The target is a bacterial transcriptional regulator of the BlaI/MecI/CopY family.

Target sequence: MSKKDIPNLSPANFEIMKIVWEKGEATINDVVEAINAKRVDKLRRTTIQVQMNRLEEYGWLKHRKEGRTFYYTAVIEKQKTRRDIVMDIKERVFSGSPTELVKCLFDSSDLKPEDIKELRQLLDKYDKE

Starting minibinder sequence: SMAFAPEVLMIILALRKIISNMEAGAAADGEEHPDEVKTPKGVTLGELKDDLRDAEMIYEDLQ

Predicted complex (target, then binder):
Amino acid sequence: MSKKDIPNLSPANFEIMKIVWEKGEATINDVVEAINAKRVDKLRRTTIQVQMNRLEEYGWLKHRKEGRTFYYTAVIEKQKTRRDIVMDIKERVFSGSPTELVKCLFDSSDLKPEDIKELRQLLDKYDKE
Amino acid sequence: SMAFAPEVLMIILALRKIISNMEAGAAADGEEHPDEVKTPKGVTLGELKDDLRDAEMIYEDLQ
């Protein structure tokens, strides 16, 4: 995976992509409203506009123009994005090694009983034939 | 192959451990810029924190 093909998503960029995926198509104002609806520290429209321009530059978004308004759609699918992000973390941090990942988990005294229980429940759920 | 959600949770837990250890080491060393401290593989603490945030957002979205 090339870093130029899929740059690391900041939290704000990921949130923008989530909004566009959910809406199917969004204007900058749609994204501004959705992002700021749950934030205490509001992001400025110009900040979001710059971020959306960058997302389009890197191939995550495309737009169509209708009158004076740009309508953005996602080029890259949500589930592929999730897997690519996870794969990138695995390669950089754990050298793509499941053994390295497992070692970190079992060497940890910081694991809370709730986290272990949740992991066990998820593995049980997906272990069925 | 492992299902995606459990795999993401395992990554979250491992990242929390690595970050906790690096934070403790940076604090013990009096590090002025702890987010610039690197793993042996060259990943900075700041990058690990970004990775954890990404993984947590993905996991939350899967719920």

All structures and binding effects described here are computed predictions, and none is measured.

Problem: Do the binder mutations F4I, K17D and L48G strengthen or weaken the complex with the target?

Solution: They are predicted to weaken it greatly, so the parent sequence, the best design so far, is kept. In it, binder Phe4 lies against target Arg82, Arg83 and Val86, binder Leu48 meets target Val93, and binder Lys17 is peripheral. The variant has no reliable placement, so its contacts are unknown. Glycine may destabilize the binder's second helix.

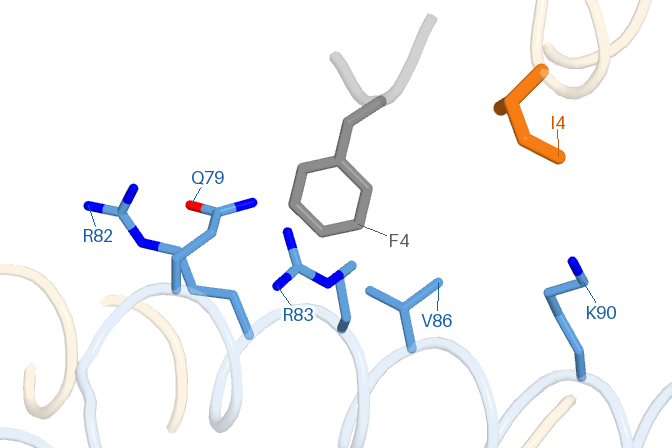
F4I overlaid on the parent sequence's pose near target Arg82, Arg83 and Val86, with the old side chain gray, the new one orange and target residues blue. Throughout, dashed lines are the polar contacts of just the one model drawn; the text follows the consensus of the predictions, so the two can differ.

Problem: What do L15F, L48R and Y59V do to binding?

Solution: They sharply weaken predicted binding and are dropped. In the parent sequence, Leu15 and Leu48 touch target Val93, and Tyr59 hydrogen-bonds to target Glu118. No trustworthy complex emerges for the variant. A charge at hydrophobic position 48 is a plausible cause, though the other mutations may contribute.

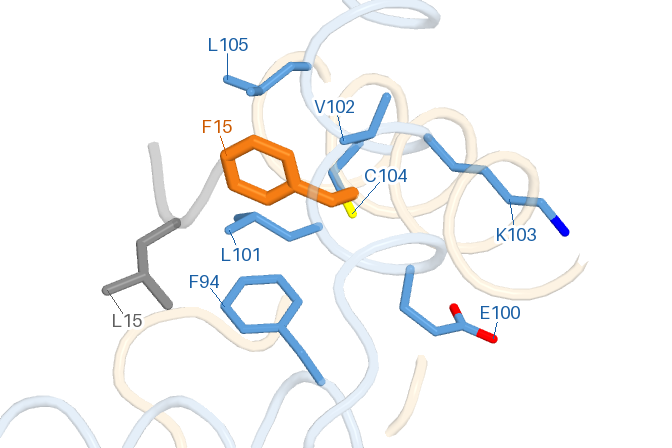
L15F overlaid on the parent sequence's pose, near target Phe94, Leu101 and Cys104.

Problem: Do P6D, K41E and D51Y disrupt the binder's association with the target?

Solution: No, predicted association is essentially unaffected, and the parent sequence stays. Binder Asp6 gives up proline's contact with target Leu123 but forms a salt bridge to target Lys125. Binder Tyr51 trades a salt bridge with target Arg92 for hydrogen bonds to target Asp88 and Arg92, while binder position 41 remains marginal. Gains and losses may cancel.

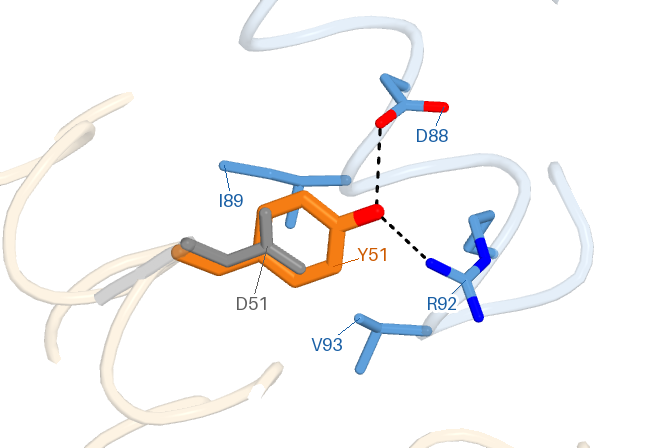
D51Y with target Asp88, Ile89, Arg92 and Val93.

Problem: How does the M10I, K41W, M57I variant compare with the parent sequence in affinity?

Solution: Its predicted affinity falls short, and it is set aside. Binder Ile10 keeps methionine's partners, and binder Trp41 gains a hydrogen bond to the backbone of target Arg92. However, binder position 57 lets go of target Pro11 and Phe14, binder Arg53 also leaves that proline, and binder Pro6 leaves target Tyr126. Together these losses may outweigh the gain.

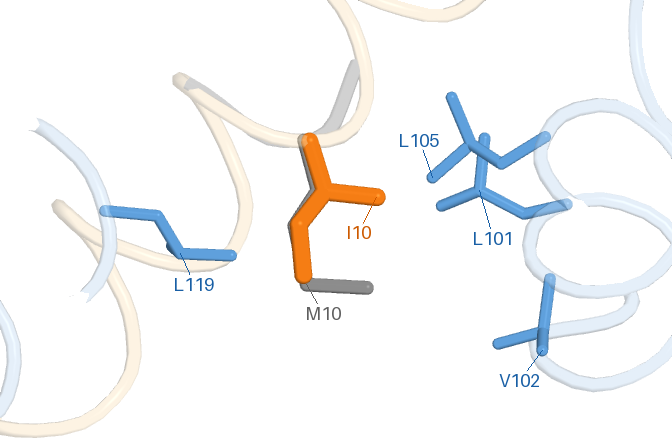
M10I with target Leu101, Val102, Leu105 and Leu119.

Problem: Do A5K, P6I and L48P strengthen or weaken the complex?

Solution: They weaken the modelled complex severely and are not kept. In the parent sequence, Ala5 and Pro6 rest on target Tyr126, and Leu48 on target Val93. The variant cannot be placed with confidence. Proline lacks the backbone NH that a helix uses for hydrogen bonding, making L48P the likeliest cause.

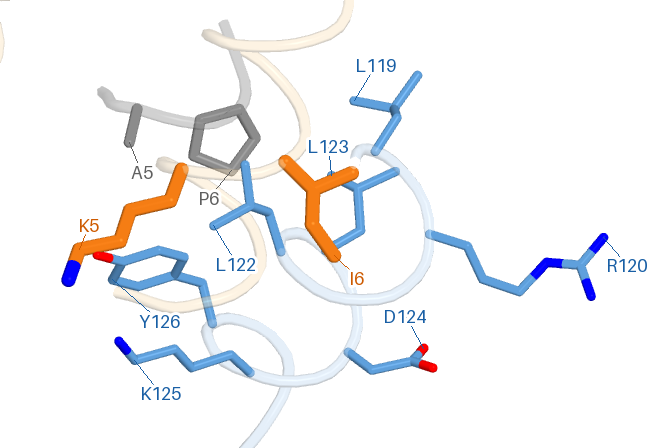
P6I and A5K overlaid on the parent sequence's pose, near target Leu122, Leu123 and Tyr126.

Problem: What do A5L, P6I and L9F do to binding?

Solution: They strengthen predicted binding, and this variant becomes the parent sequence. Binder position 5 shifts from target Tyr126 to Leu122, and binder Ile6 keeps proline's contacts with target Leu122, Leu123 and Tyr126. Binder Phe9 retains target Glu118, Leu119 and Leu122 while reaching Asp115, and binder Met2 joins the interface. Larger hydrophobic side chains probably cover this leucine-rich target helix better. P6I is evidently tolerable here, which adds to the suspicion on L48P.

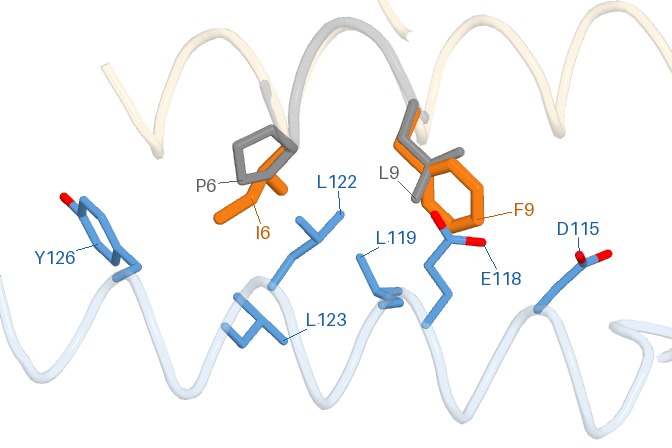
P6I and L9F with target Asp115, Glu118, Leu119, Leu122, Leu123 and Tyr126.

Problem: Do K41L, V43A and L48V disrupt association with the target?

Solution: No, computed association is about the same, and the parent sequence stays. In the binder's loop, Leu41 finds target Phe94 while Ala43 largely withdraws from target Arg92. Binder Val48 loses leucine's contact with target Val93. That contact thus looks dispensable, and position 48 may matter more for the binder's own fold.

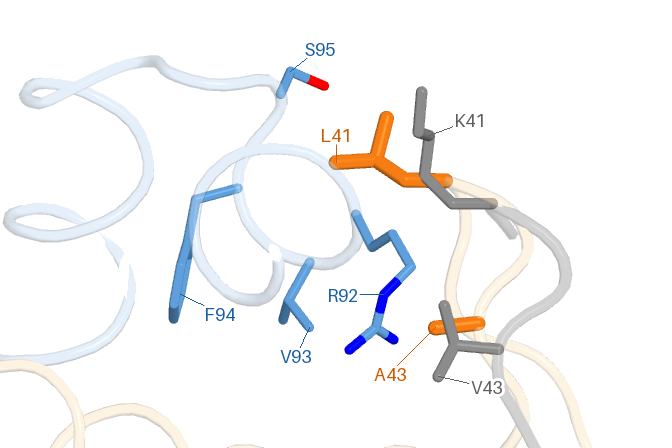
K41L and V43A with target Arg92, Val93, Phe94 and Ser95.

Problem: How does the affinity of the I11L, L15H, L48M variant compare with that of the parent sequence?

Solution: The two match closely in prediction, so nothing is carried forward. Each position keeps its partners, while binder Leu11 adds target Val86 and binder His15 adds target Phe94, with no evident benefit. Binder Met48 still meets target Val93, consistent with several hydrophobic side chains serving there.

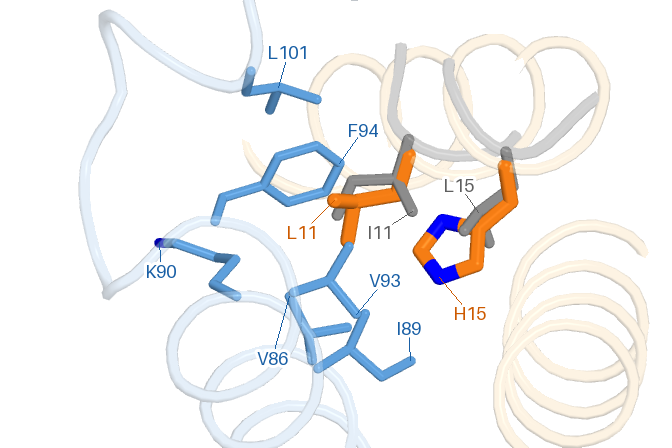
I11L and L15H with target Val86, Lys90, Val93, Phe94 and Leu101.

Problem: Do V43T, M57E and Y59F strengthen or weaken the complex?

Solution: They are predicted to do neither, and the parent sequence is unchanged. Binder Phe59 stays on target Leu122 but, lacking a hydroxyl, loses the hydrogen bond to target Glu118. Binder Glu57 leaves target Phe14, and binder Thr43 only grazes target Arg92. The lost contacts appear to contribute little in this setting.

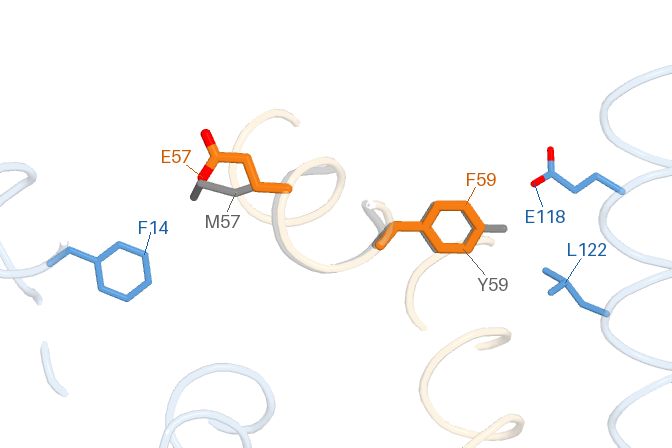
Y59F and M57E with target Phe14, Glu118 and Leu122.

Problem: What do M2Q, A14E and I18V do to binding?

Solution: They weaken predicted binding and are discarded. Binder Glu14 puts a carboxylate against the nonpolar target residues Phe94, Leu101 and Cys104, probably at a cost in lost hydration. The shorter binder Val18 no longer reaches target Phe94 or Cys104. Binder Gln2 exchanges packing against target Leu122 for a hydrogen bond to its backbone. Any of these could contribute.

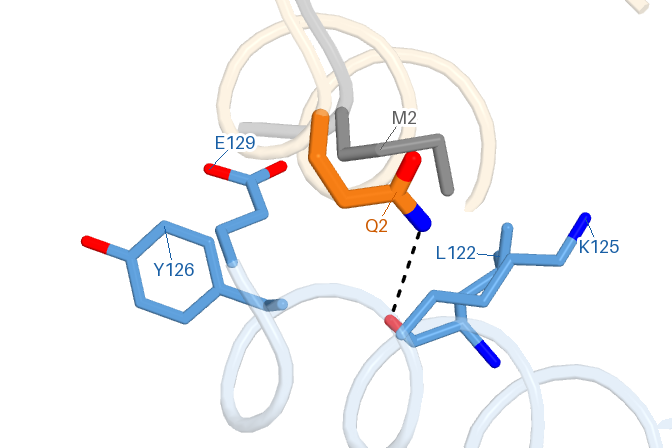
M2Q with target Leu122, Lys125, Tyr126 and Glu129.

Problem: Do M2F, A3Y and I58R disrupt association with the target?

Solution: Yes, predicted association is badly disrupted, and the parent sequence stands. Binder Arg58 loses isoleucine's contact with target Ile85 and sits beside target Arg82, where charge repulsion may outweigh a new hydrogen bond to the backbone of target Gln79. Binder Phe2 loses target Leu122 and Lys125, and binder Tyr3, like the alanine before it, scarcely meets the target.

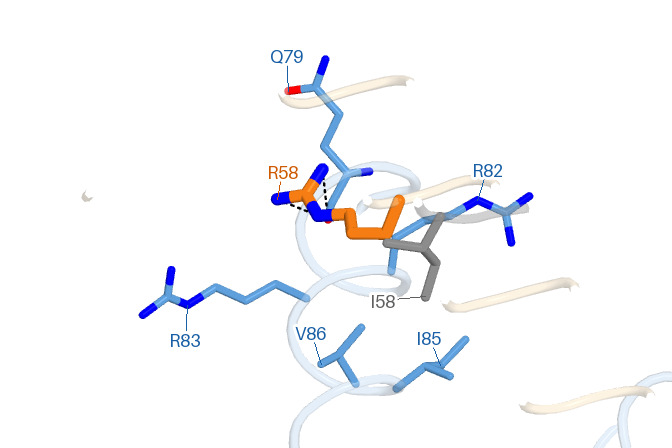
I58R with target Gln79, Arg82, Ile85 and Val86.

Problem: In affinity for the target, how does the E7T, L13Q, I58V variant compare with the parent sequence?

Solution: It is predicted to fall short and is not adopted. Binder Thr7 cannot replace glutamate's salt bridge to target Lys90, and the polar binder Gln13 loses leucine's contact with target Leu105. Binder Val58 still touches target Arg82 and Ile85. The contacts point toward the first two mutations, without clearing the third.

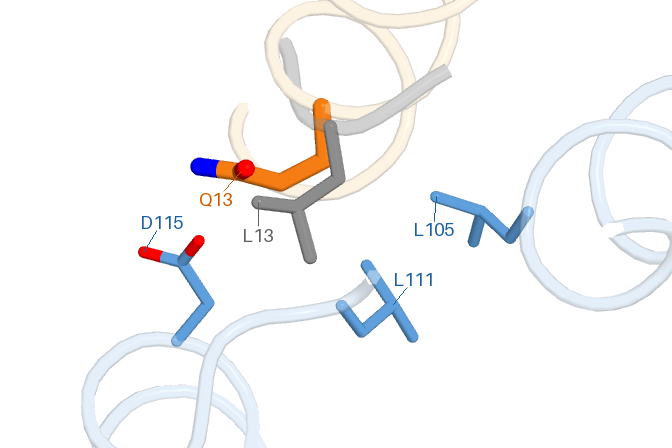
L13Q with target Leu105, Leu111 and Asp115.

Problem: Do A14Y, K17R and D61W strengthen or weaken the complex?

Solution: They weaken the predicted complex and are dropped. Binder Tyr14 adds contacts with target Val93 and Leu101, and binder Arg17 hydrogen-bonds to target Ser108, but binder Ile18 loses target Phe94, perhaps crowded out by the tyrosine. Binder Trp61 spreads onto target Phe14, Lys18 and Trp21 while sacrificing the salt bridge to target Arg82. Extra contact apparently does not make up for poorer fit or lost charge pairing.

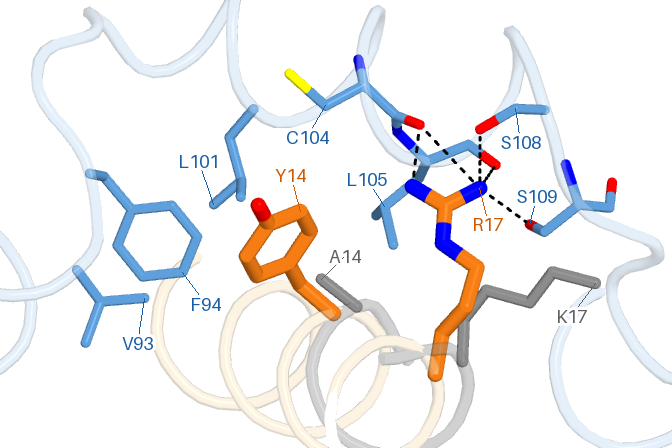
K17R and A14Y with target Phe94, Leu101, Cys104, Leu105 and Ser108.

Problem: What do M2L, R53E and D54L do to binding?

Solution: They greatly strengthen predicted binding, and all three enter the parent sequence. Where binder Asp54 only brushes target Ile85, Leu54 nestles against target Pro11, Phe14 and Ile85. Binder Glu53 and Asp50 now reach target Pro11, and binder Ile58 gains target Phe14. Binder Leu2 keeps methionine's partners except target Leu122. Replacing a charge with leucine at a hydrophobic patch is the likeliest explanation, although no variant isolates it.

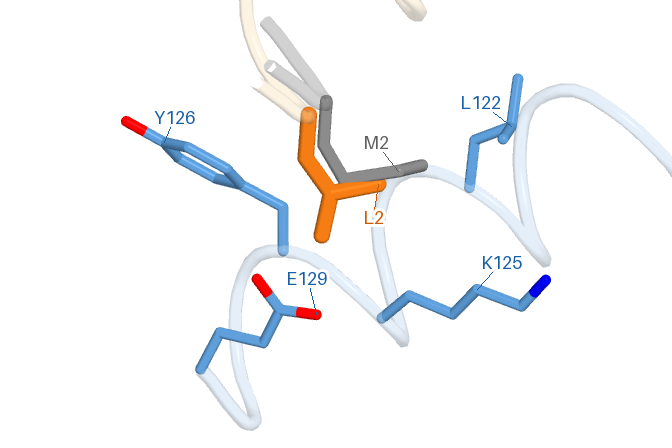
M2L with target Leu122, Lys125, Tyr126 and Glu129.

Problem: Do F9L, D50H and E53W disrupt association with the target?

Solution: Yes, modelled association is strongly disrupted, so the parent sequence is retained. The smaller binder Leu9 loses target Asp115 and Leu122. Binder His50 moves from target Pro11 to a backbone hydrogen bond with target Leu9, and binder Trp53 covers target Ser10, Pro11 and Phe14. Meanwhile binder Leu54 loses target Pro11 and binder Ile58 loses target Phe14, suggesting that the bulky newcomers displace useful packing.

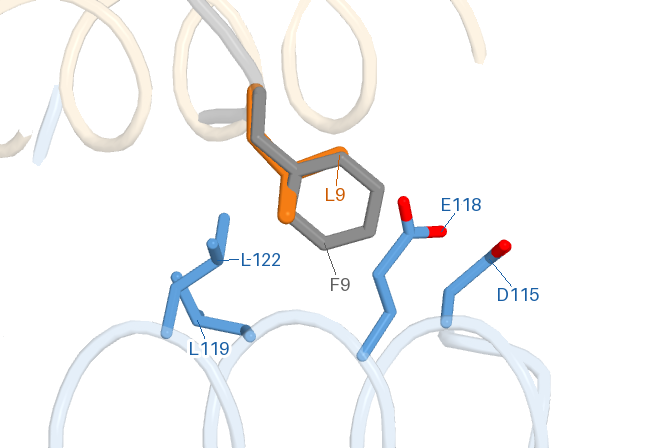
F9L with target Asp115, Glu118, Leu119 and Leu122.

Problem: How does the F4W, L54H, D61W variant compare with the parent sequence in affinity?

Solution: Its computed affinity falls far short, and it is set aside. Binder Trp4 keeps phenylalanine's partners. Binder His54 still meets target Pro11, Phe14 and Ile85, but its polar ring probably suits them less well than leucine does. Binder Trp61 removes the salt bridges to target Lys18 and Arg82. Both variants carrying D61W lose ground, though neither tests it alone.

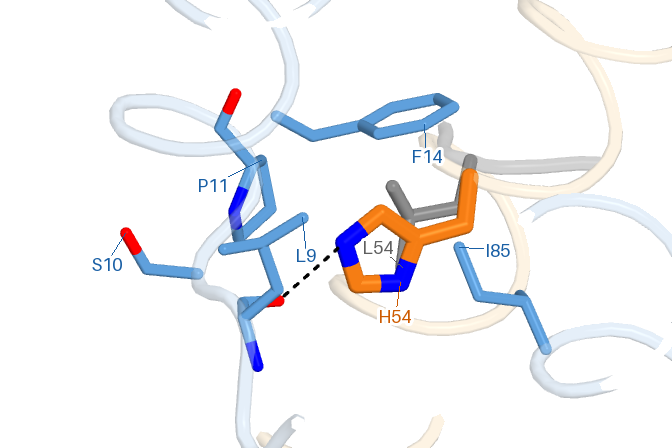
L54H with target Leu9, Pro11, Phe14 and Ile85.

Problem: Do L5F, R16Q and I58L strengthen or weaken the complex?

Solution: They are predicted to weaken it and are not kept. Binder Phe5 stays on target Leu122, binder Gln16 remains at the margin, and binder Leu58 keeps target Phe14, Arg82 and Ile85. Elsewhere, binder Ala14 loses target Cys104 and binder Tyr59 loses target Leu122, while other contacts form. These shifts do not clearly explain the result.

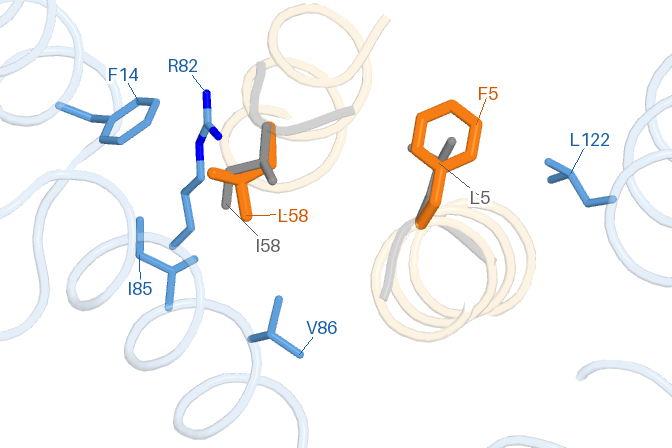
I58L and L5F with target Phe14, Arg82, Ile85 and Leu122.

The best design overall carries M2L, A5L, P6I, L9F, R53E and D54L. It has a confidently modelled interface and is predicted to bind far better than the starting minibinder.

Final sequence: SLAFLIEVFMIILALRKIISNMEAGAAADGEEHPDEVKTPKGVTLGELKDDLELAEMIYEDLQ

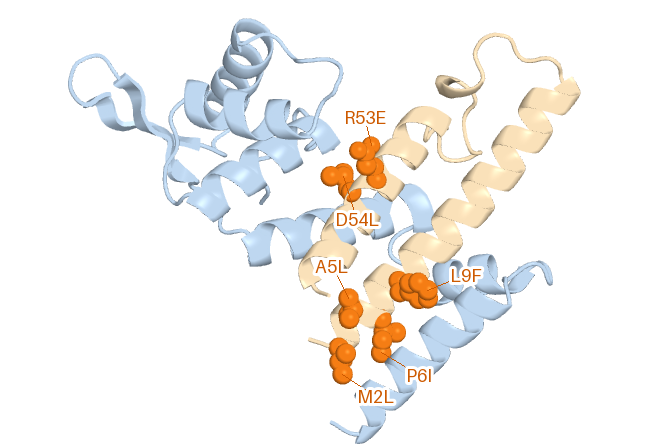
The whole final complex, with the target pale blue, the binder pale orange and side chains that differ from the start as orange spheres.

The predictions favor a binder that covers this target's hydrophobic patches with nonpolar side chains of fitting size. On the binder's first helix, Leu2, Leu5, Ile6 and Phe9 cover the region around target Leu122 and Tyr126. Binder Met10, Leu13, a small Ala14 and Ile18 face the patch formed by target Phe94, Leu101, Cys104 and Leu105. On the second helix, the predictions favor binder Leu54 and Ile58 against the patch of target Pro11, Phe14 and Ile85. They also favor keeping acidic side chains opposite basic ones: binder Glu7 by target Lys90, and binder Asp61 by target Lys18 and Arg82.

Binder positions 41, 43, 51 and 59 appear more forgiving, and position 48 accepts leucine, valine or methionine. Because the mutations come in groups, the warnings for single positions are inferences. The predictions disfavor glycine, proline or arginine at binder position 48, charge or bulk at 14, polar side chains at 13 and 54, large rings at 50 and 53, and loss of the acids at 7 and 61. Every variant that replaces binder Ile58, even conservatively, is also predicted to bind less well.